# Mutations in a minibinder against a C39 peptidase domain

An arginine projects from one strand of the target, a cysteine peptidase family C39 domain-containing protein from Pseudomonadota, and several side chains of a 63-residue minibinder gather around it. All structures and binding outcomes described here are computed, and none has been measured.

Target sequence: MNFSLSLKRSLPVILQTEVAECGLACLAMVAGFHGHETDLGSLRRRFSVSLKGLSLLDLSRIASVLSLATRPVRIELNDLSKLQTPCILHWELRHYVVLEKVTAKGAYIHDPARGRRMV

Starting binder: QKKLKELDEEENKIGADYSEEEIEKFKKKNPKSYSRKDYIMALMFKPKNSSKEELEEFYKPFQ

That arginine is the target's Arg74. Binder residues 39–47 form a strand that runs beside it, pairing with the target's backbone. Each variant mutates the best design so far and is compared with it.

## 1. Asn12→Leu/Ser33→Tyr

Binder Asn12 and Ser33, in the first and third helices, make no lasting contact with the target. For predicted binding, the pair of mutations is beneficial, and it is kept.

Leu12 lies against the target's Pro72 and forms backbone hydrogen bonds with Ser55, Leu56 and Leu57, while Tyr33 hydrogen-bonds to Arg74. Either could help by putting an idle position to use.

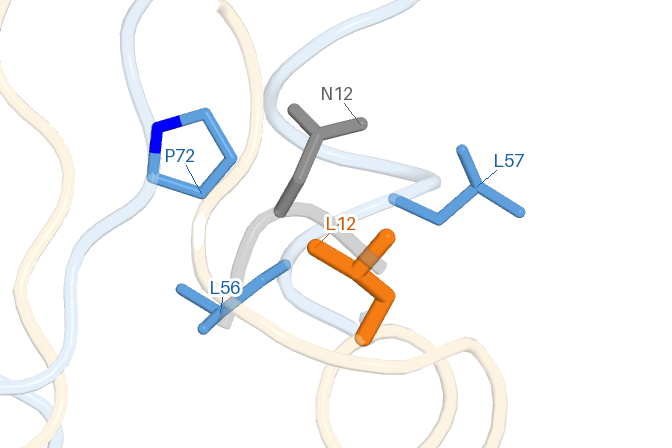
Asn12→Leu near target Leu56, Leu57 and Pro72, with the old binder overlaid on the new pose (old side chain gray, new orange, target residues blue). Each close-up shows one of several predicted models, with close polar atoms joined by dashes; the text follows the consensus of the predictions, so the two can differ.

## 2. Lys13→Arg/Asp38→Gln

Binder Lys13, in the first helix, rests on target Leu57, and the loop residue Asp38 pairs with the backbone of Leu77. Predicted binding moves in neither direction, so the variant is set aside.

Arg13 only grazes the target's Ser55. Gln38 retains the backbone bond, which needs no particular side chain.

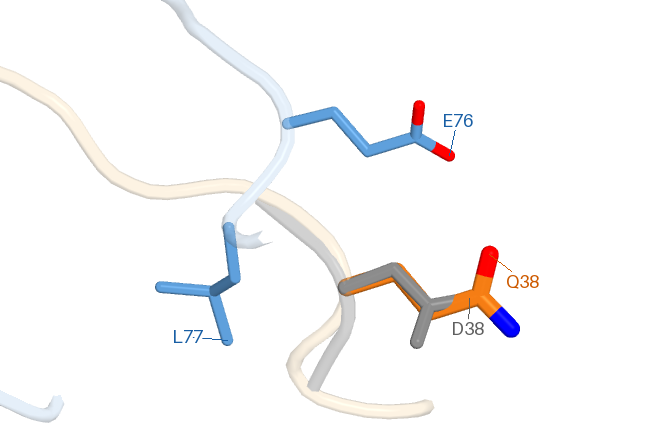
Asp38→Gln beside target Glu76 and Leu77.

## 3. Met44→Trp/Lys46→Leu

On the binder strand, Met44 touches target Arg71, Leu83 and Gln84, and Lys46 hydrogen-bonds to Gln84. The change is probably neutral for predicted affinity and is not kept.

Trp44 extends to the target's Val73, while Leu46 loses the Gln84 bond. A gain may offset a loss, or neither may matter much.

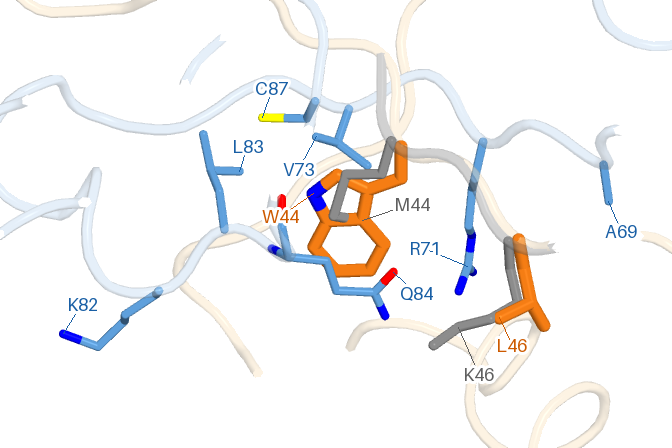
Met44→Trp/Lys46→Leu with target Ala69, Arg71, Val73, Leu83 and Gln84.

## 4. Glu22→Lys/Leu43→Val

Binder Glu22, in the second helix, forms a salt bridge with target Lys52, and Leu43 on the strand meets Leu59, Thr70 and Pro72. This variant is predicted to bind about as tightly as the best design so far, which stays.

Lys22 loses the salt bridge, and Val43 no longer reaches the target's Leu59. Neither contact appears essential.

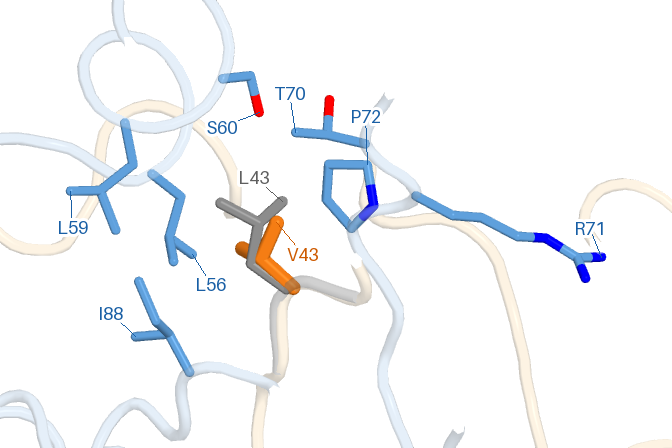
Leu43→Val among target Leu59, Thr70, Pro72 and Ile88.

## 5. Lys5→Glu/Asp38→Arg

Lys5, in the binder's N-terminal loop, just brushes target Pro72, and Asp38 holds the backbone of Leu77. Mutating both tends to improve modelled binding, and the pair is carried forward.

Glu5 forms a salt bridge with the target's Arg71 and a backbone bond with Arg74, while Arg38 adds contact with Leu77. An acid plausibly suits this arginine-rich strand better than a lysine, although the two effects cannot be separated.

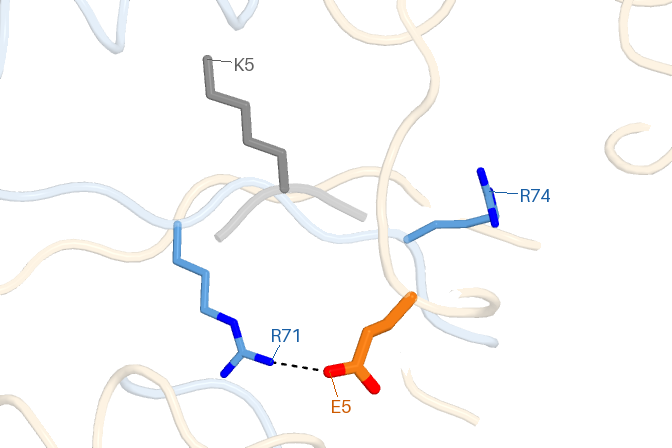
Lys5→Glu near target Arg71 and Arg74, with the old binder overlaid on the new pose.

## 6. Tyr33→Val/Arg38→Phe

Binder Tyr33 now leans on target Leu93, and Arg38 on Leu77. In a word, the prediction is worse, and the variant is discarded.

Val33 scarcely reaches the target's Arg74, and Phe38 keeps only its backbone bond. The binder's Lys32 and Lys37 also lose contacts, suggesting that this whole segment sits less snugly.

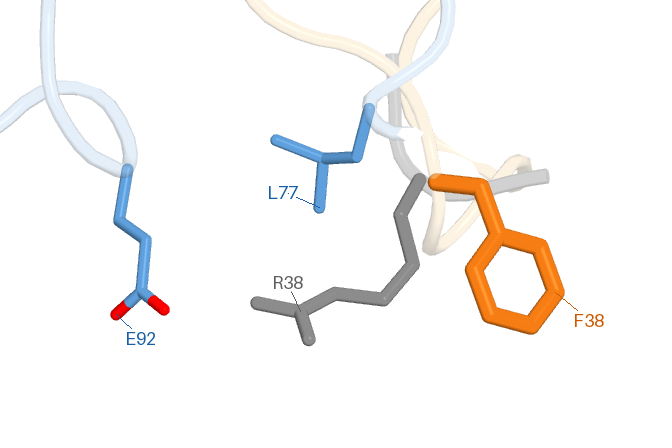
Arg38→Phe near target Leu77 and Glu92.

## 7. Leu12→Ile/Lys13→Ser

Binder Leu12 touches target Pro72 and pairs with Leu56 and Leu57, and Lys13 lies on Leu57. The mutations are detrimental to predicted binding and are dropped.

Ile12 preserves its predecessor's contacts, while Ser13 barely meets the target. Shortening residue 13 may cost packing, and both new residues favor helices less, but the contacts leave the cause unclear.

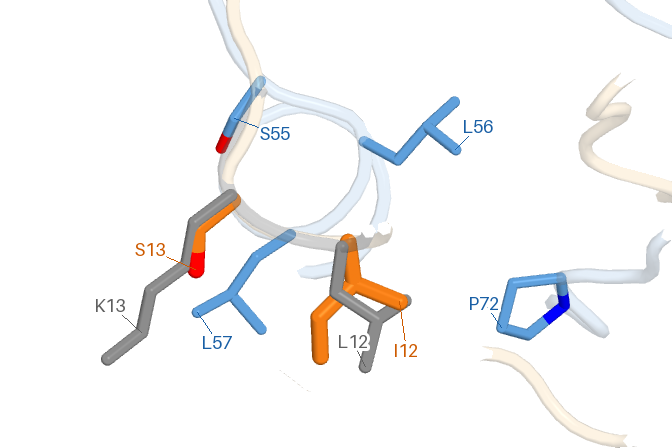
Leu12→Ile/Lys13→Ser beside target Ser55, Leu56, Leu57 and Pro72.

## 8. Tyr39→Arg/Lys48→Ile

Tyr39 begins the binder strand against target Arg74 and Glu76, and Lys48, just past its end, hydrogen-bonds to Ser64. Predicted binding goes down, so both original residues remain.

Arg39 gains a salt bridge with the target's Glu76 but places positive charge beside Arg74. Ile48 cannot make the side-chain bonds to Ser64. Either drawback could outweigh the new bridge.

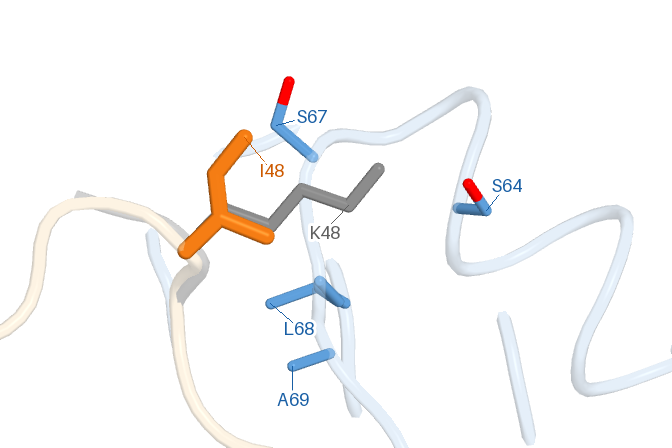
Lys48→Ile with target Ser64, Ser67, Leu68 and Ala69.

## 9. Met41→Pro/Phe45→Leu

On the binder strand, Met41 contacts target Leu56 and His90, and Phe45 fills a largely hydrophobic pocket that includes Leu27, Val30, Ala63, Leu68 and Ile88. The model indicates an affinity gain, and the variant becomes the best design so far.

Pro41 keeps the backbone bond to the target's His90 and trades Leu56 for Leu93. Leu45 stays in the pocket without reaching Leu27 or Ala63, and binder Tyr33 returns to Arg74. Proline may steady the strand, or leucine may fit with less strain.

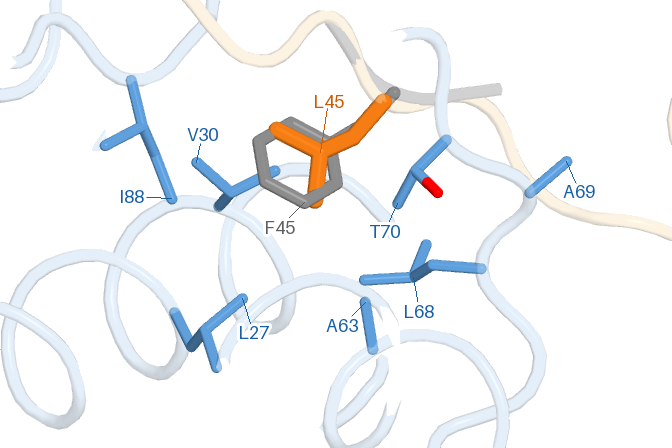
Phe45→Leu among target Leu27, Val30, Ala63, Leu68, Thr70 and Ile88.

## 10. Asp17→Asn/Ala42→Val

The binder loop residue Asp17 touches target Ala20, Lys52 and Gly53, while Ala42 on the strand only pairs with the backbone of Val73. This variant is predicted to bind more tightly and is adopted.

Val42 nestles among the target's Val73, Ile75, Leu83, Cys87 and Leu89, and Asn17 adds a bond to the backbone of Leu51. Filling a hydrophobic hollow with a strand-favoring residue is the likelier explanation, though it is not tested alone.

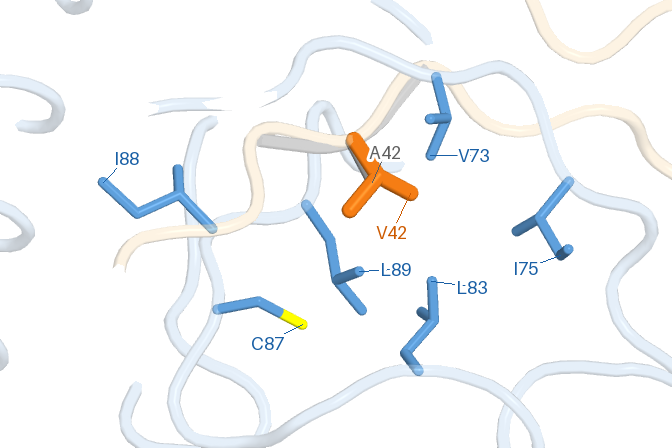
Ala42→Val among target Val73, Ile75, Leu83, Cys87 and Leu89.

## 11. Ala16→Gly/Met44→Ala

Ala16, in the binder loop, touches target Tyr96, and Met44 spans Arg71, Val73, Leu83 and Gln84. Trimming both tends to worsen modelled binding, and the variant is rejected.

Both positions keep their backbone bonds but lose their packing, which probably accounts for the decline. Glycine may also loosen the loop.

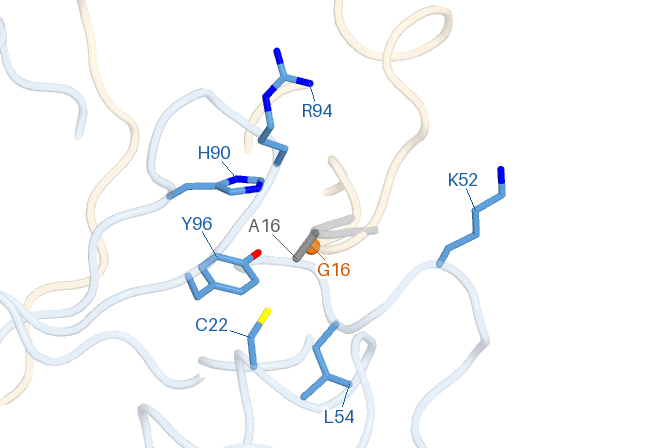
Ala16→Gly near target Lys52, Leu54, His90 and Tyr96.

## 12. Ile40→Val/Met44→Ala

On the binder strand, Ile40 sits against target Leu77, Leu89 and Trp91, and Met44 covers the patch around Leu83. The computed result is worse, so neither mutation is kept.

Val40 falls short of the target's Trp91, and Ala44 touches only Arg71. Less buried hydrophobic surface is a plausible cause.

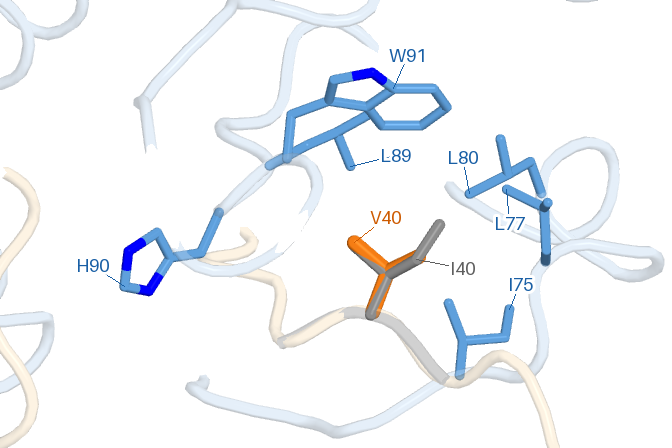
Ile40→Val among target Ile75, Leu77, Leu89 and Trp91.

## 13. Glu6→Pro/Met44→Ala

Binder Glu6, in the N-terminal loop, hydrogen-bonds to target Arg74 through its backbone, and Met44 lies between Arg71 and Gln84. The combination is unfavorable for predicted binding and is left behind.

Pro6 keeps its bond, though binder Glu5 shifts its salt bridge from target Arg71 to Arg74. Ala44 again loses its packing. Its recurrence in weaker variants implicates it, although it never appears alone.

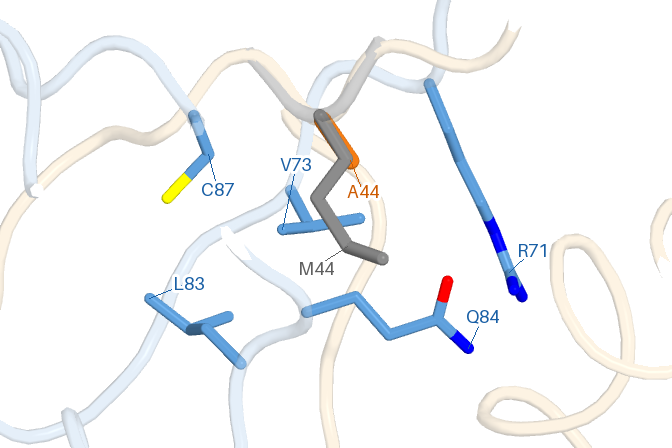
Met44→Ala with target Arg71, Val73, Leu83 and Gln84.

## 14. Gly15→Pro/Tyr18→Pro

In the binder loop, Gly15 hydrogen-bonds to target His90, and Tyr18 rests on Lys52. Predicted binding moves upward, and both prolines are retained.

Pro15 keeps that bond and touches the target's Lys52, while Pro18 meets Leu93. Between them, binder Ala16 gains backbone bonds to His90 and His95. The prolines may hold the loop in a shape suited to pairing.

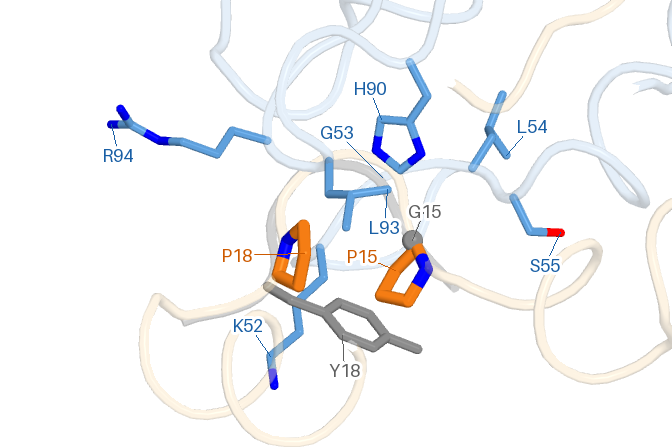
Gly15→Pro/Tyr18→Pro near target Lys52, His90 and Leu93.

## 15. Leu7→Phe/Glu11→His

The binder loop residue Leu7 lies along target Pro72, Val73 and Arg74, and Glu11, in the first helix, forms a salt bridge with Arg74. The model signals an affinity loss, and the variant is not taken up.

Phe7 additionally reaches the target's Leu56, but His11 replaces the salt bridge with a hydrogen bond, and binder Glu5 loses its bridge to Arg71. Weaker charge pairing or displacement by the larger ring may be responsible.

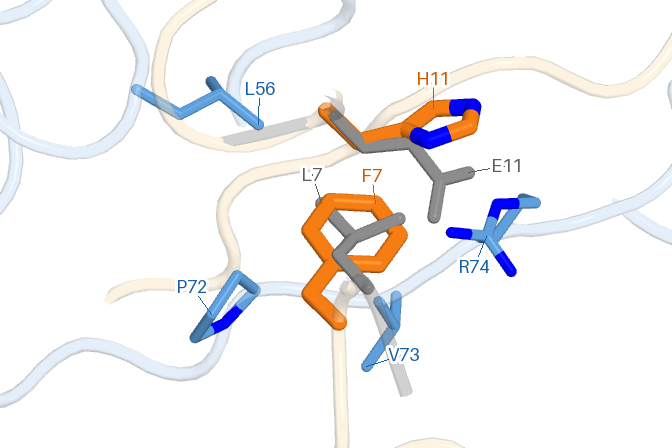
Leu7→Phe/Glu11→His with target Leu56, Pro72, Val73 and Arg74.

## 16. Tyr33→Met/Lys60→Ala

Binder Tyr33 lies against target Arg74 and hydrogen-bonds to it, while Lys60, near the C-terminus, binds Arg71 through its backbone. This variant is predicted to bind about as tightly as the best design so far, which stands.

Met33 still covers Arg74, and Ala60 keeps the backbone bond. Reach may matter more than a hydroxyl at position 33, consistent with the poorer variant containing valine.

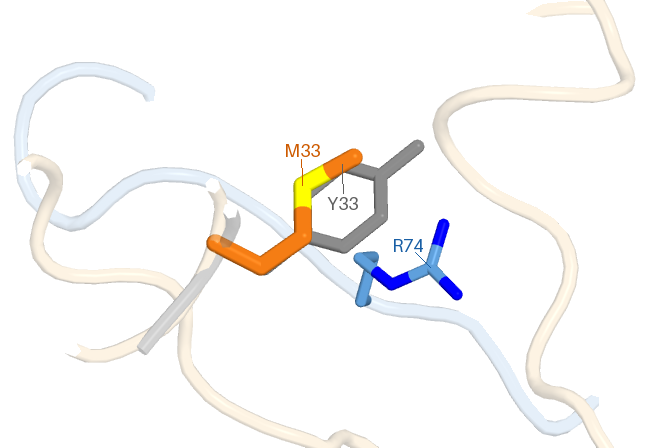
Tyr33→Met beside target Arg74.

## What the target wants from a binder

The best design overall is variant 14, which also carries the mutations of variants 1, 5, 9 and 10. It is predicted to bind far better than the starting binder, with a confidently modelled interface.

Final binder: QKKLEELDEEELKIPANPSEEEIEKFKKKNPKYYSRKRYIPVLMLKPKNSSKEELEEFYKPFQ

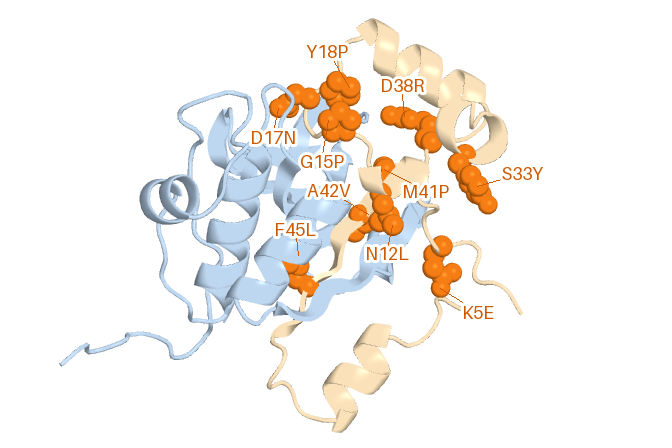
The final complex, with the target pale blue, the binder pale orange and side chains that differ from the start as orange spheres.

The predictions favor a binder strand at positions 40–46 that pairs with the target's backbone and fills the neighboring hydrophobic hollows. The best design uses Ile40, Pro41, Val42 and Leu45, with a large side chain, methionine or apparently tryptophan, at 44. Binder Lys48 anchors the far end to target Ser64.

Around the target's Arg71 and Arg74, they favor acids at binder positions 5 and 11 and a long side chain at 33. Near target Leu57 and His90, they favor binder Leu12, Lys13 and a loop with prolines at 15 and 18 flanking Ala16.

The predictions disfavor variants that shorten binder residues 16, 33, 40 or 44, remove the acid at 11, or put a hydrophobe at 48. Because every mutation comes paired with another, these preferences at single positions remain inferences.